Biochemist: The target is a DUF222 domain-containing protein from Nocardioides immobilis: MIRTGIYWQREVYDLARSAYVADLDATPAGPAFFVDWLRCALDEHAARTPEARADRAANLPEVTAGCGFNQMYPLPAGLLEQVKEAITEDRKQLGRASSRSAFAREAVLVAVEAARRRRGGTLPPPNQLPNRRPRRYP

The starting binder is a nanobody, numbered sequentially along its chain: QVQLQESGGGLVEAGGSLRLSCLGSGLSPDRLPMGWFRQAPGKEREFVASITWSGLITNYADSVKGRFTISRDNAKNTVYLQMSSLKPEDTAVYYCAGYNYFTINVWGQGTQVTVSS

Backbone model:
Amino acid sequence: MIRTGIYWQREVYDLARSAYVADLDATPAGPAFFVDWLRCALDEHAARTPEARADRAANLPEVTAGCGFNQMYPLPAGLLEQVKEAITEDRKQLGRASSRSAFAREAVLVAVEAARRRRGGTLPPPNQLPNRRPRRYP
Amino acid sequence: QVQLQESGGGLVEAGGSLRLSCLGSGLSPDRLPMGWFRQAPGKEREFVASITWSGLITNYADSVKGRFTISRDNAKNTVYLQMSSLKPEDTAVYYCAGYNYFTINVWGQGTQVTVSS
Repeated sequence: MIRTGIYWQREVYDLARSAYVADLDATPAGPAFFVDWLRCALDEHAARTPEARADRAANLPEVTAGCGFNQMYPLPAGLLEQVKEAITEDRKQLGRASSRSAFAREAVLVAVEAARRRRGGTLPPPNQLPNRRPRRYP
Repeated sequence: QVQLQESGGGLVEAGGSLRLSCLGSGLSPDRLPMGWFRQAPGKEREFVASITWSGLITNYADSVKGRFTISRDNAKNTVYLQMSSLKPEDTAVYYCAGYNYFTINVWGQGTQVTVSS
């Protein structure tokens, strides 16, 4: 595990938290903690082809610009390498430039849209997350 | 459309080992997370193990941790479940499943595992 910084826009972070809460009760195995949700979002996006990443990114809703903040997460070294390889693929094959934080924000927004679709177009409001400890799966 | 076919089930003595395989076919995206589930008679289907396409992230039910190992070979479009130290309580139909994030999109037909005492 490597402590890794991600620079968030507030709106993106709140949407990610809302999607995490929506996925807590997912069967068969919802995420135990937000960082597990985040690792899954990164892994699935990095596993896509460059074309699939670009297509998903093109259909994302606009996010309001604003002051951001940095948050540190423990991420596997192999996942970070996979993200780096995906960024390189996108640049070489499609001319898409990105950074680790920009890639992470894109990956999160794609996962948020997937969660929204599974729930018929709704997620909890970004600031109405339940005040409970994450469930442990049996 | 993606189709999943399990194999490798059978009868095995308690303490024994068995390896299940799940072959994807059709227009299978060989980049989906995959999982194994099981259903004993009269019980609900329960989670056993999951693996991301990269193989870097795995999850296990507490009841199988240390005894079962999930792995995948993406070149063969196959996911494996290596089961060791089998117990009669592991007797069930085992199902392979394909995910998108935390939602199951496709199920296999199942393979029977029976552990005799």

Structural biologist: Every structure and binding effect here is a computed prediction, and none is measured.

Biochemist: The first step is Phe102Leu in the binder's CDR3. The starting design, our incumbent, has no reliable pose to show what Phe102 touches. Where does the variant land?

Structural biologist: Below the incumbent, as predicted. Leucine gives up the aromatic ring, but with the pose still uncertain, no contact explains the drop.

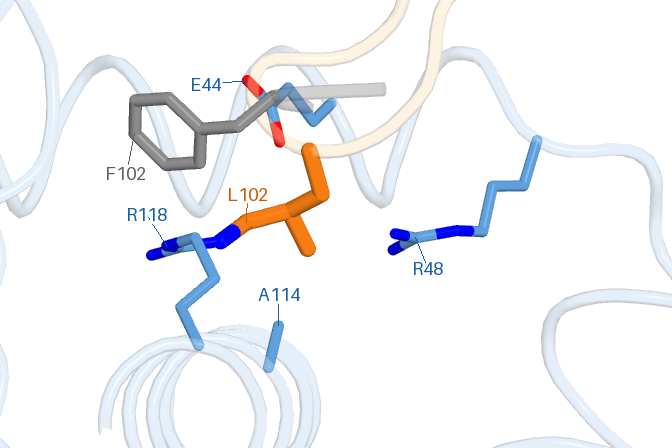
Phe102Leu near target Glu44, Arg48 and Arg118, with the old binder laid onto the new pose, the old side chain gray, the new one orange and target residues blue. In every panel, a dashed line is a polar contact in that particular model; the discussion ignores those that don't recur across predictions.

Biochemist: Could Arg31Gln, at a CDR1 position with no known partner, give a tighter hold?

Structural biologist: No, the predicted hold is looser. A positive charge goes, but the binder is too poorly placed to say why that matters.

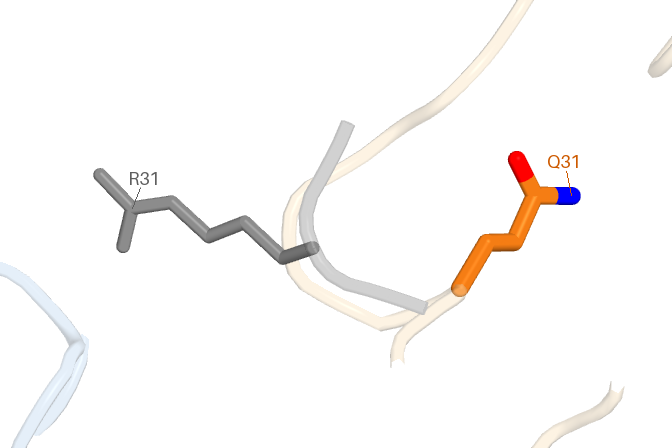
Arg31Gln, with the old binder laid onto the new pose and no target residue close enough to draw.

Biochemist: Is Phe102Val, again replacing the unplaced ring, predicted to be an improvement?

Structural biologist: No, roughly equal. The pose remains unsettled, and since valine fares better than leucine, size alone is no guide. The starting design stays.

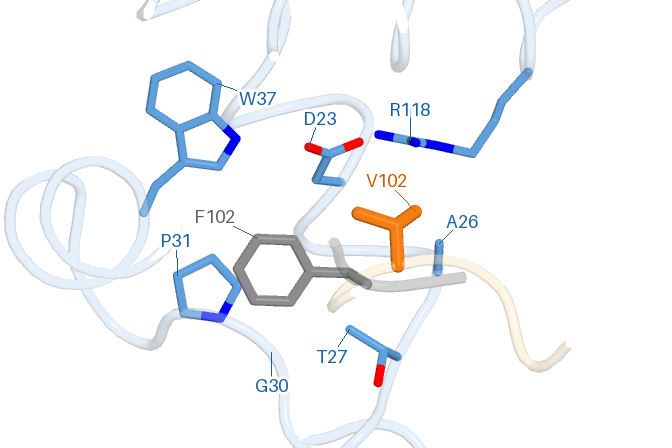
Phe102Val with target Asp23, Pro31 and Trp37.

Biochemist: Leu56Phe enlarges a CDR2 residue whose contacts are also unknown. Where does it fall?

Structural biologist: Below the incumbent in the predictions, again without a trustworthy pose to suggest a cause.

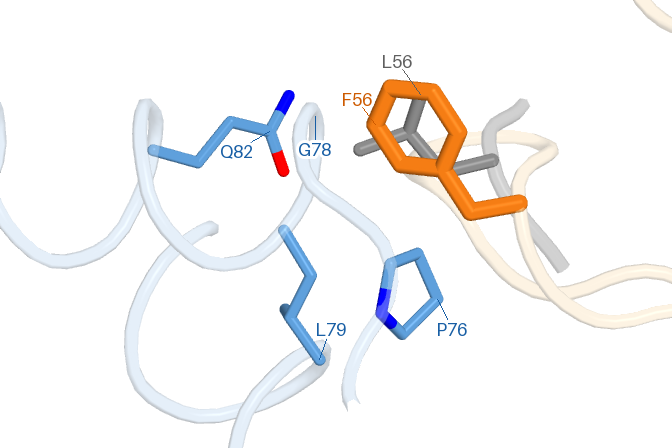
Leu56Phe with target Gly78, Leu79 and Gln82.

Biochemist: Asn100 in CDR3 has no defined partner either. Could Asn100His tighten the hold?

Structural biologist: Yes, the modelled hold is tighter, and this becomes the incumbent. A credible pose emerges, with His100 hydrogen bonding to the target's helical Glu44. The imidazole may present a donor to that carboxylate at a better reach or angle than asparagine does.

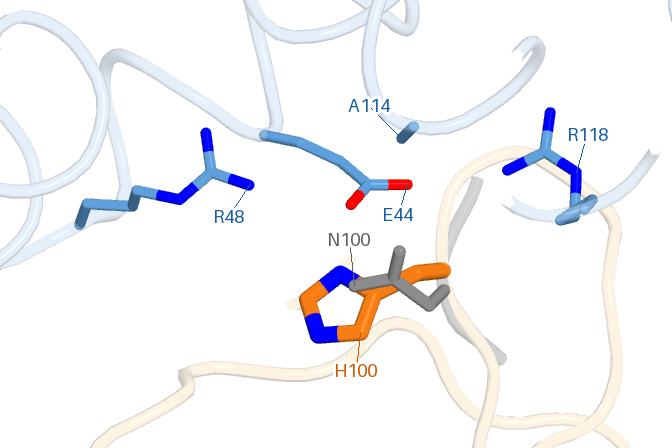
Asn100His with target Glu44, Arg48 and Arg118.

Biochemist: Phe102 now rests against target Asp23, Gly30, Pro31, Trp37 and Cys40. Is Phe102Tyr an improvement?

Structural biologist: Yes, a large predicted improvement, and it carries forward. The ring keeps those neighbors and reaches target Ala26, while binder Thr103 loses its hydrogen bond and packing with target Arg118. A hydroxyl may suit the polar edge of this largely hydrophobic pocket, though it shows no hydrogen bond.

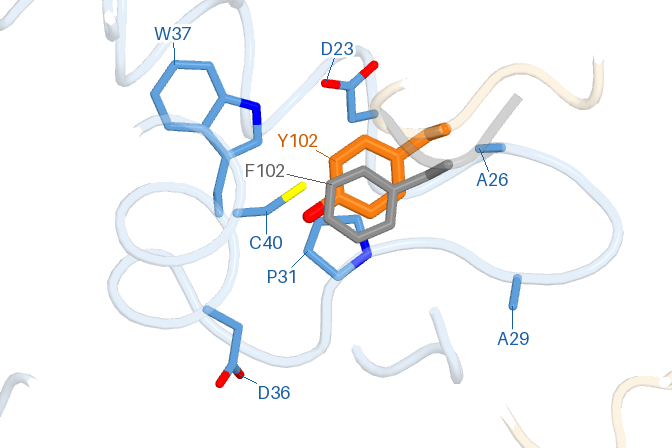
Phe102Tyr with target Asp23, Ala26, Pro31, Trp37 and Cys40.

Biochemist: Leu56 lies against target Gly78 and Gln82. Where does Leu56Ile land?

Structural biologist: Above the incumbent in the predictions, so it takes over. Ile56 adds target Leu79, although binder Trp53 leaves target Ala47. Branching closer to the backbone probably fits this helical surface more snugly.

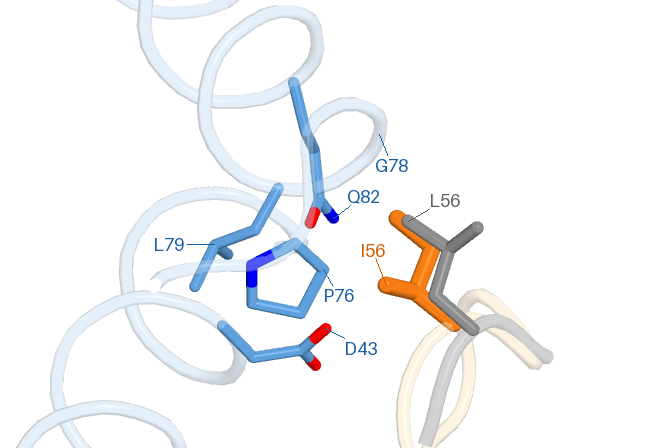
Leu56Ile with target Gly78, Leu79 and Gln82.

Biochemist: In CDR3, Tyr101 packs against target Glu44, Ala111 and Ala114, and hydrogen bonds to Arg48 and, through its backbone, Glu44. Could Tyr101Phe hold more tightly?

Structural biologist: No, the predicted hold is far looser. The backbone bond survives, but the ring abandons Arg48 and Ala114 for target Asp23, Trp37, Cys40 and Ala41. Elsewhere, binder Arg31 meets target Ala47, binder Phe37 meets target Tyr137, and the binder's own Glu44 forms a salt bridge with target Arg136. None of that compensates, suggesting the hydroxyl anchors the ring in place.

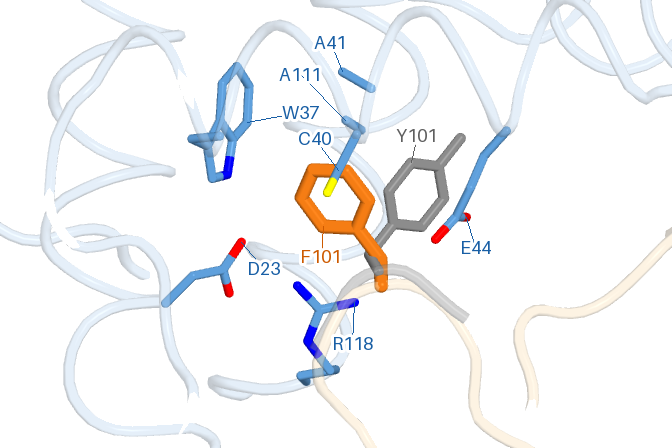
Tyr101Phe with target Trp37, Cys40, Glu44 and Ala111.

Biochemist: Tyr102 in the incumbent touches target Asp23, Gly30, Pro31, Trp37 and Cys40. Is reverting it with Tyr102Phe an improvement?

Structural biologist: No, a predicted step backward. Phenylalanine touches the same residues, and binder Tyr101 gains target Cys40. The preference for tyrosine holds in both directions, but the contacts don't explain it.

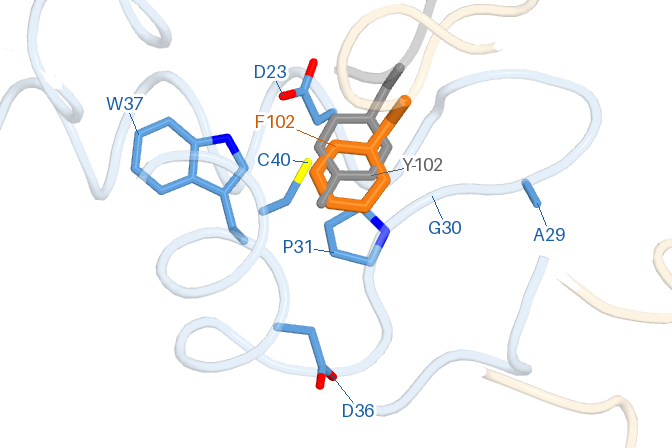
Tyr102Phe with target Asp23, Pro31, Trp37 and Cys40.

Biochemist: Arg31 hydrogen bonds to the backbone of target Ala47. Where does Arg31Tyr land?

Structural biologist: Far below the incumbent in the predictions, and the pose becomes unreliable. With glutamine also losing, I suspect that reaching this backbone takes arginine's long, flexible, charged side chain.

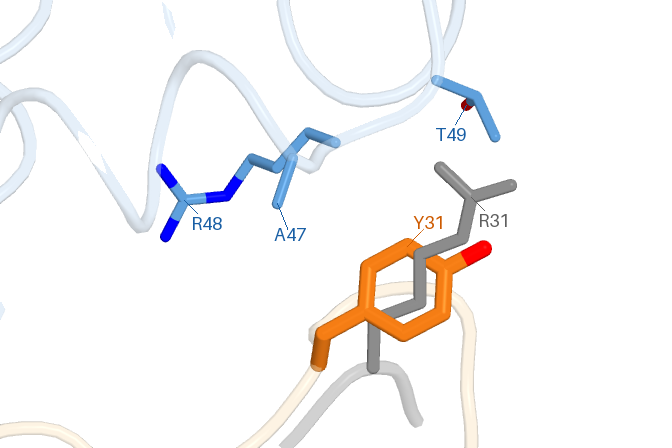
Arg31Tyr with target Ala47, Arg48 and Thr49.

Biochemist: His100 has its hydrogen bond to target Glu44. Could His100Tyr tighten the hold?

Structural biologist: No, the computed hold is much looser. Tyr100 hydrogen bonds to target Arg48 and Arg56 and leans on Arg48 and Ala114, while binder Trp53 regains target Ala47. But the bond to Glu44 is gone. The longer side chain seems to overshoot the partner that matters most.

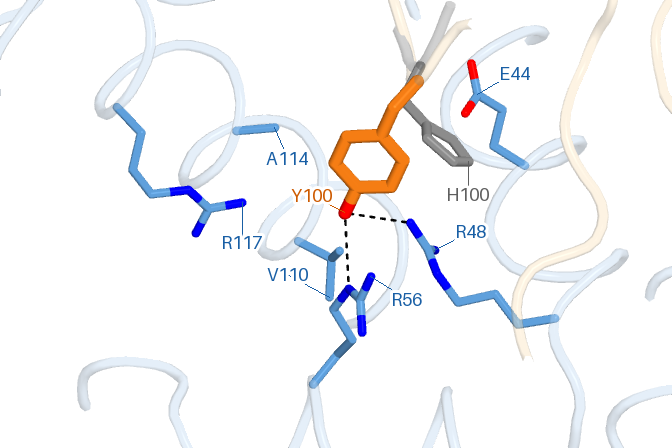
His100Tyr with target Glu44, Arg48, Arg56 and Ala114.

Biochemist: Is Tyr101Ser an improvement? It swaps the residue spanning target Glu44, Arg48, Ala111 and Ala114 for a small one with a hydroxyl.

Structural biologist: No, a large step backward in the predictions. Ser101 hydrogen bonds to Glu44, and its backbone bonds to Glu44 and target Arg118, but the packing and the Arg48 link vanish. Apparently the hydroxyl needs the ring to carry it far enough and to cover the alanines.

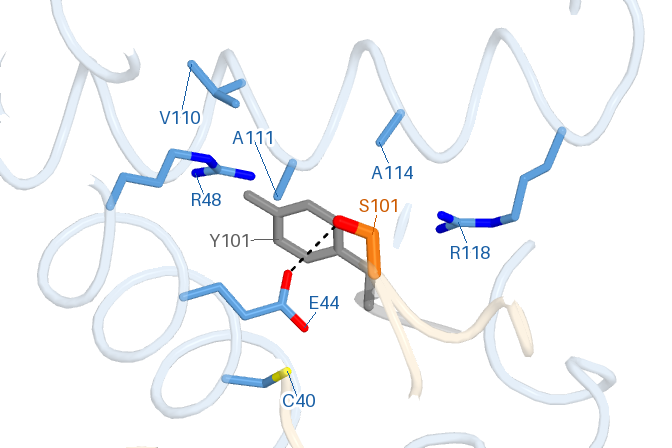
Tyr101Ser with target Glu44, Arg48, Ala111 and Ala114.

Biochemist: Ile56 sits on target Gly78, Leu79 and Gln82. Where does Ile56Phe come out?

Structural biologist: Below the incumbent, as modelled. Phe56 retains only Gly78, so a flat, rigid ring probably cannot follow the surface as isoleucine does.

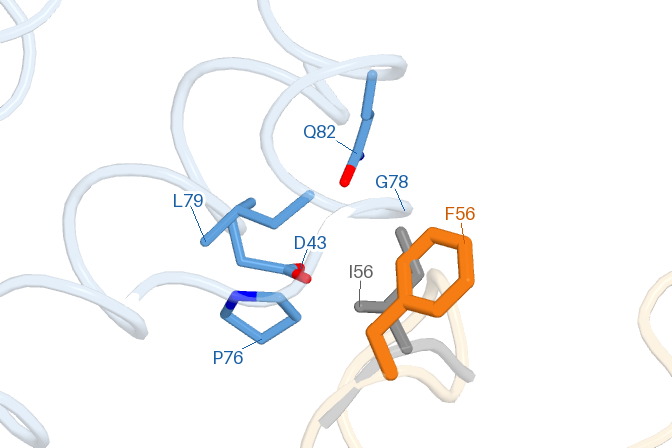
Ile56Phe with target Gly78, Leu79 and Gln82.

Biochemist: Could Ile56Tyr, bringing a hydroxyl to that same patch, give a tighter hold?

Structural biologist: No, a far looser one is predicted. Again only Gly78 remains, and binder Ile57 also loses target Asp43. The still longer side chain may disturb its neighbor in CDR2.

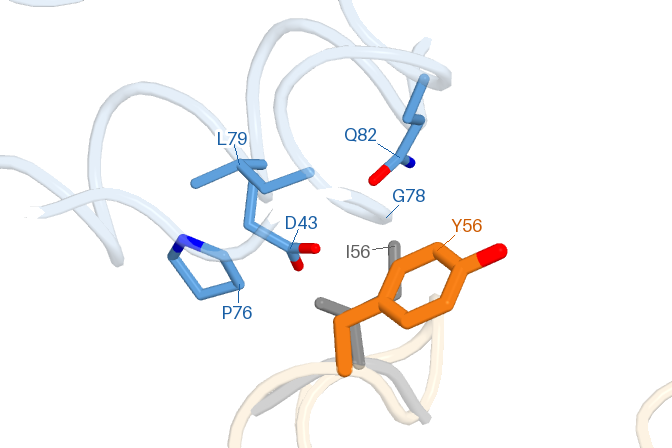
Ile56Tyr with target Asp43, Gly78, Leu79 and Gln82.

Biochemist: Tyr101His puts a smaller polar ring where tyrosine touches target Glu44, Arg48, Ala111 and Ala114. Is it an improvement?

Structural biologist: No, a large predicted setback. His101 packs against target Ala41, Glu44 and Ala111, hydrogen bonds to Glu44, and makes backbone bonds to Glu44 and Arg118. Like phenylalanine and serine, it misses Arg48 and Ala114, which suggests that tyrosine's full reach is what counts.

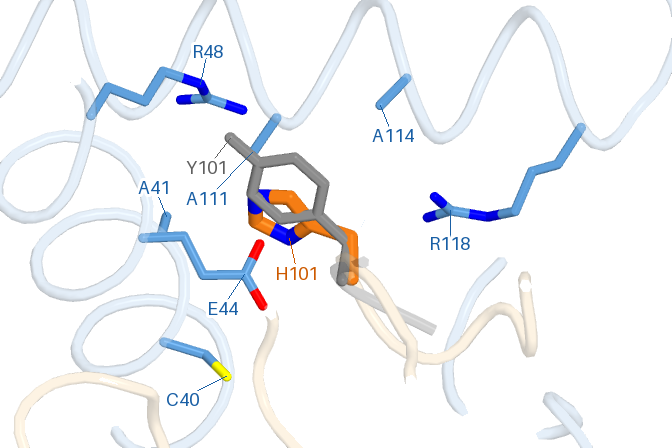
Tyr101His with target Ala41, Glu44, Arg48 and Ala111.

Biochemist: Pro33 in CDR1 rests against target Glu44. Where does Pro33Asn land?

Structural biologist: Far above the incumbent in the predictions, and it takes its place. Asn33 hydrogen bonds to Glu44, and binder His100 now packs against that glutamate too. Proline has no donor to offer, so the amide likely satisfies a carboxylate that binding partly shields from water.

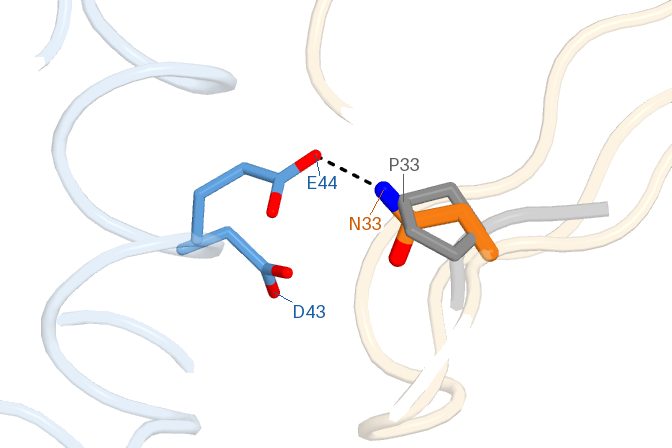
Pro33Asn with target Asp43 and Glu44.

Biochemist: Ile57 in CDR2 lies across target Arg39 and Asp43. Could Ile57Thr tighten the hold?

Structural biologist: No, the expected hold is looser. Thr57 only grazes Asp43, and binder Thr52 and Ser54 lose their hydrogen bonds to it, though Tyr101 gains target Cys40. Even beside charged residues, isoleucine's nonpolar bulk seems useful, perhaps by bracing the loop for those bonds.

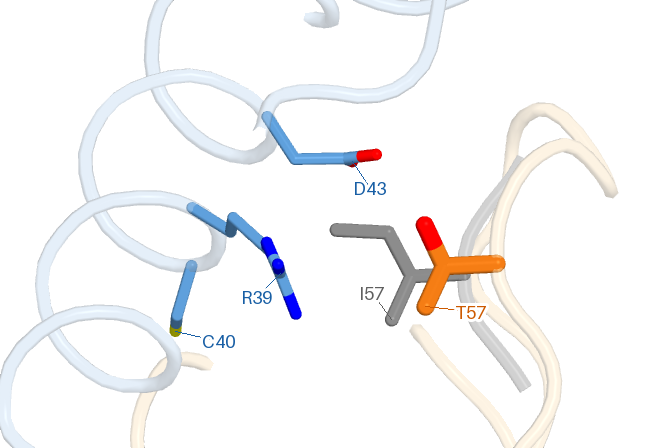
Ile57Thr with target Arg39, Cys40 and Asp43.

Biochemist: Thr103 in CDR3 just brushes target Arg118. Is Thr103Gln an improvement?

Structural biologist: No, the prediction is roughly equal, so threonine stays. The longer glutamine does pack against Arg118, but that contact is probably peripheral and worth little.

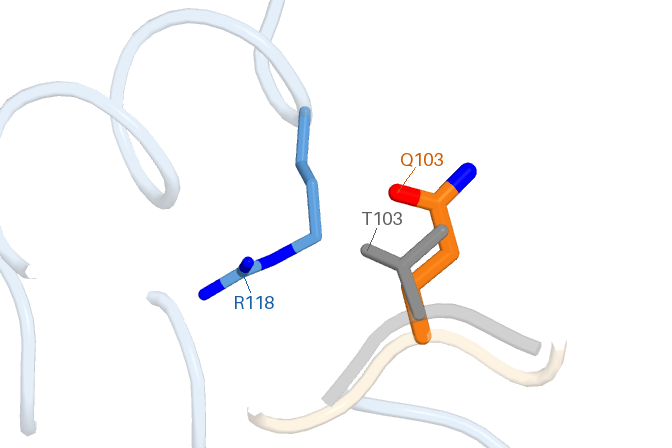
Thr103Gln with target Arg118.

Biochemist: Which design is best overall?

Structural biologist: The one carrying Pro33Asn/Leu56Ile/Asn100His/Phe102Tyr. It is predicted to be far better than the start, and its interface is modelled with confidence: QVQLQESGGGLVEAGGSLRLSCLGSGLSPDRLNMGWFRQAPGKEREFVASITWSGIITNYADSVKGRFTISRDNAKNTVYLQMSSLKPEDTAVYYCAGYHYYTINVWGQGTQVTVSS

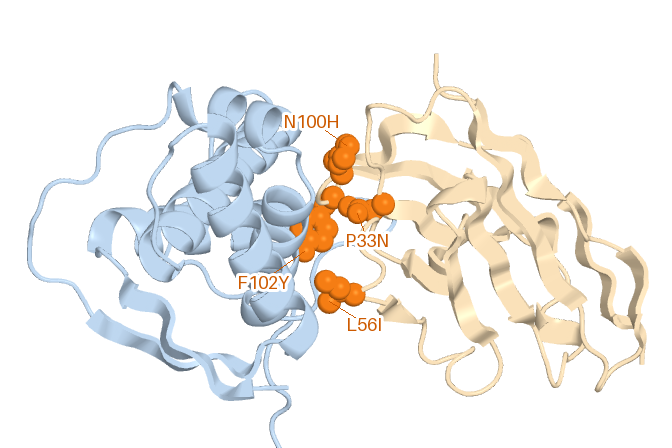
The final complex, with the target pale blue, the binder pale orange and the side chains that differ from the start as orange spheres.

Biochemist: So what does this target want from a binder?

Structural biologist: The predictions favor well-placed hydrogen-bond donors around its acidic helix residues. Target Glu44 is the hub, engaged by binder Asn33, His100 and the backbone of Tyr101. Next door, target Asp43 takes bonds from binder Thr52 and Ser54, with Ile57 lying over it and Arg39. Binder Arg31 reaches the backbone of target Ala47.

They also favor tyrosines in CDR3: Tyr101 to cover target Ala111 and Ala114 while bonding to Arg48, and Tyr102 to fill the pocket around target Pro31, Trp37 and Cys40. Binder position 56 suits a compact, branched isoleucine against target Gly78, Leu79 and Gln82. Binder Phe37 and Ile104 rest on target Pro28, and Phe47 on Ala29, though none of these is varied here.

On the binder, the predictions argue against aromatic rings at 56, tyrosine at 31 or 100, threonine at 57, and shortening either CDR3 tyrosine or removing its hydroxyl. Position 103 accepts threonine or glutamine alike. New contacts appear to be a poor trade when they cost the side-chain bonds from His100 to target Glu44 or from Tyr101 to target Arg48.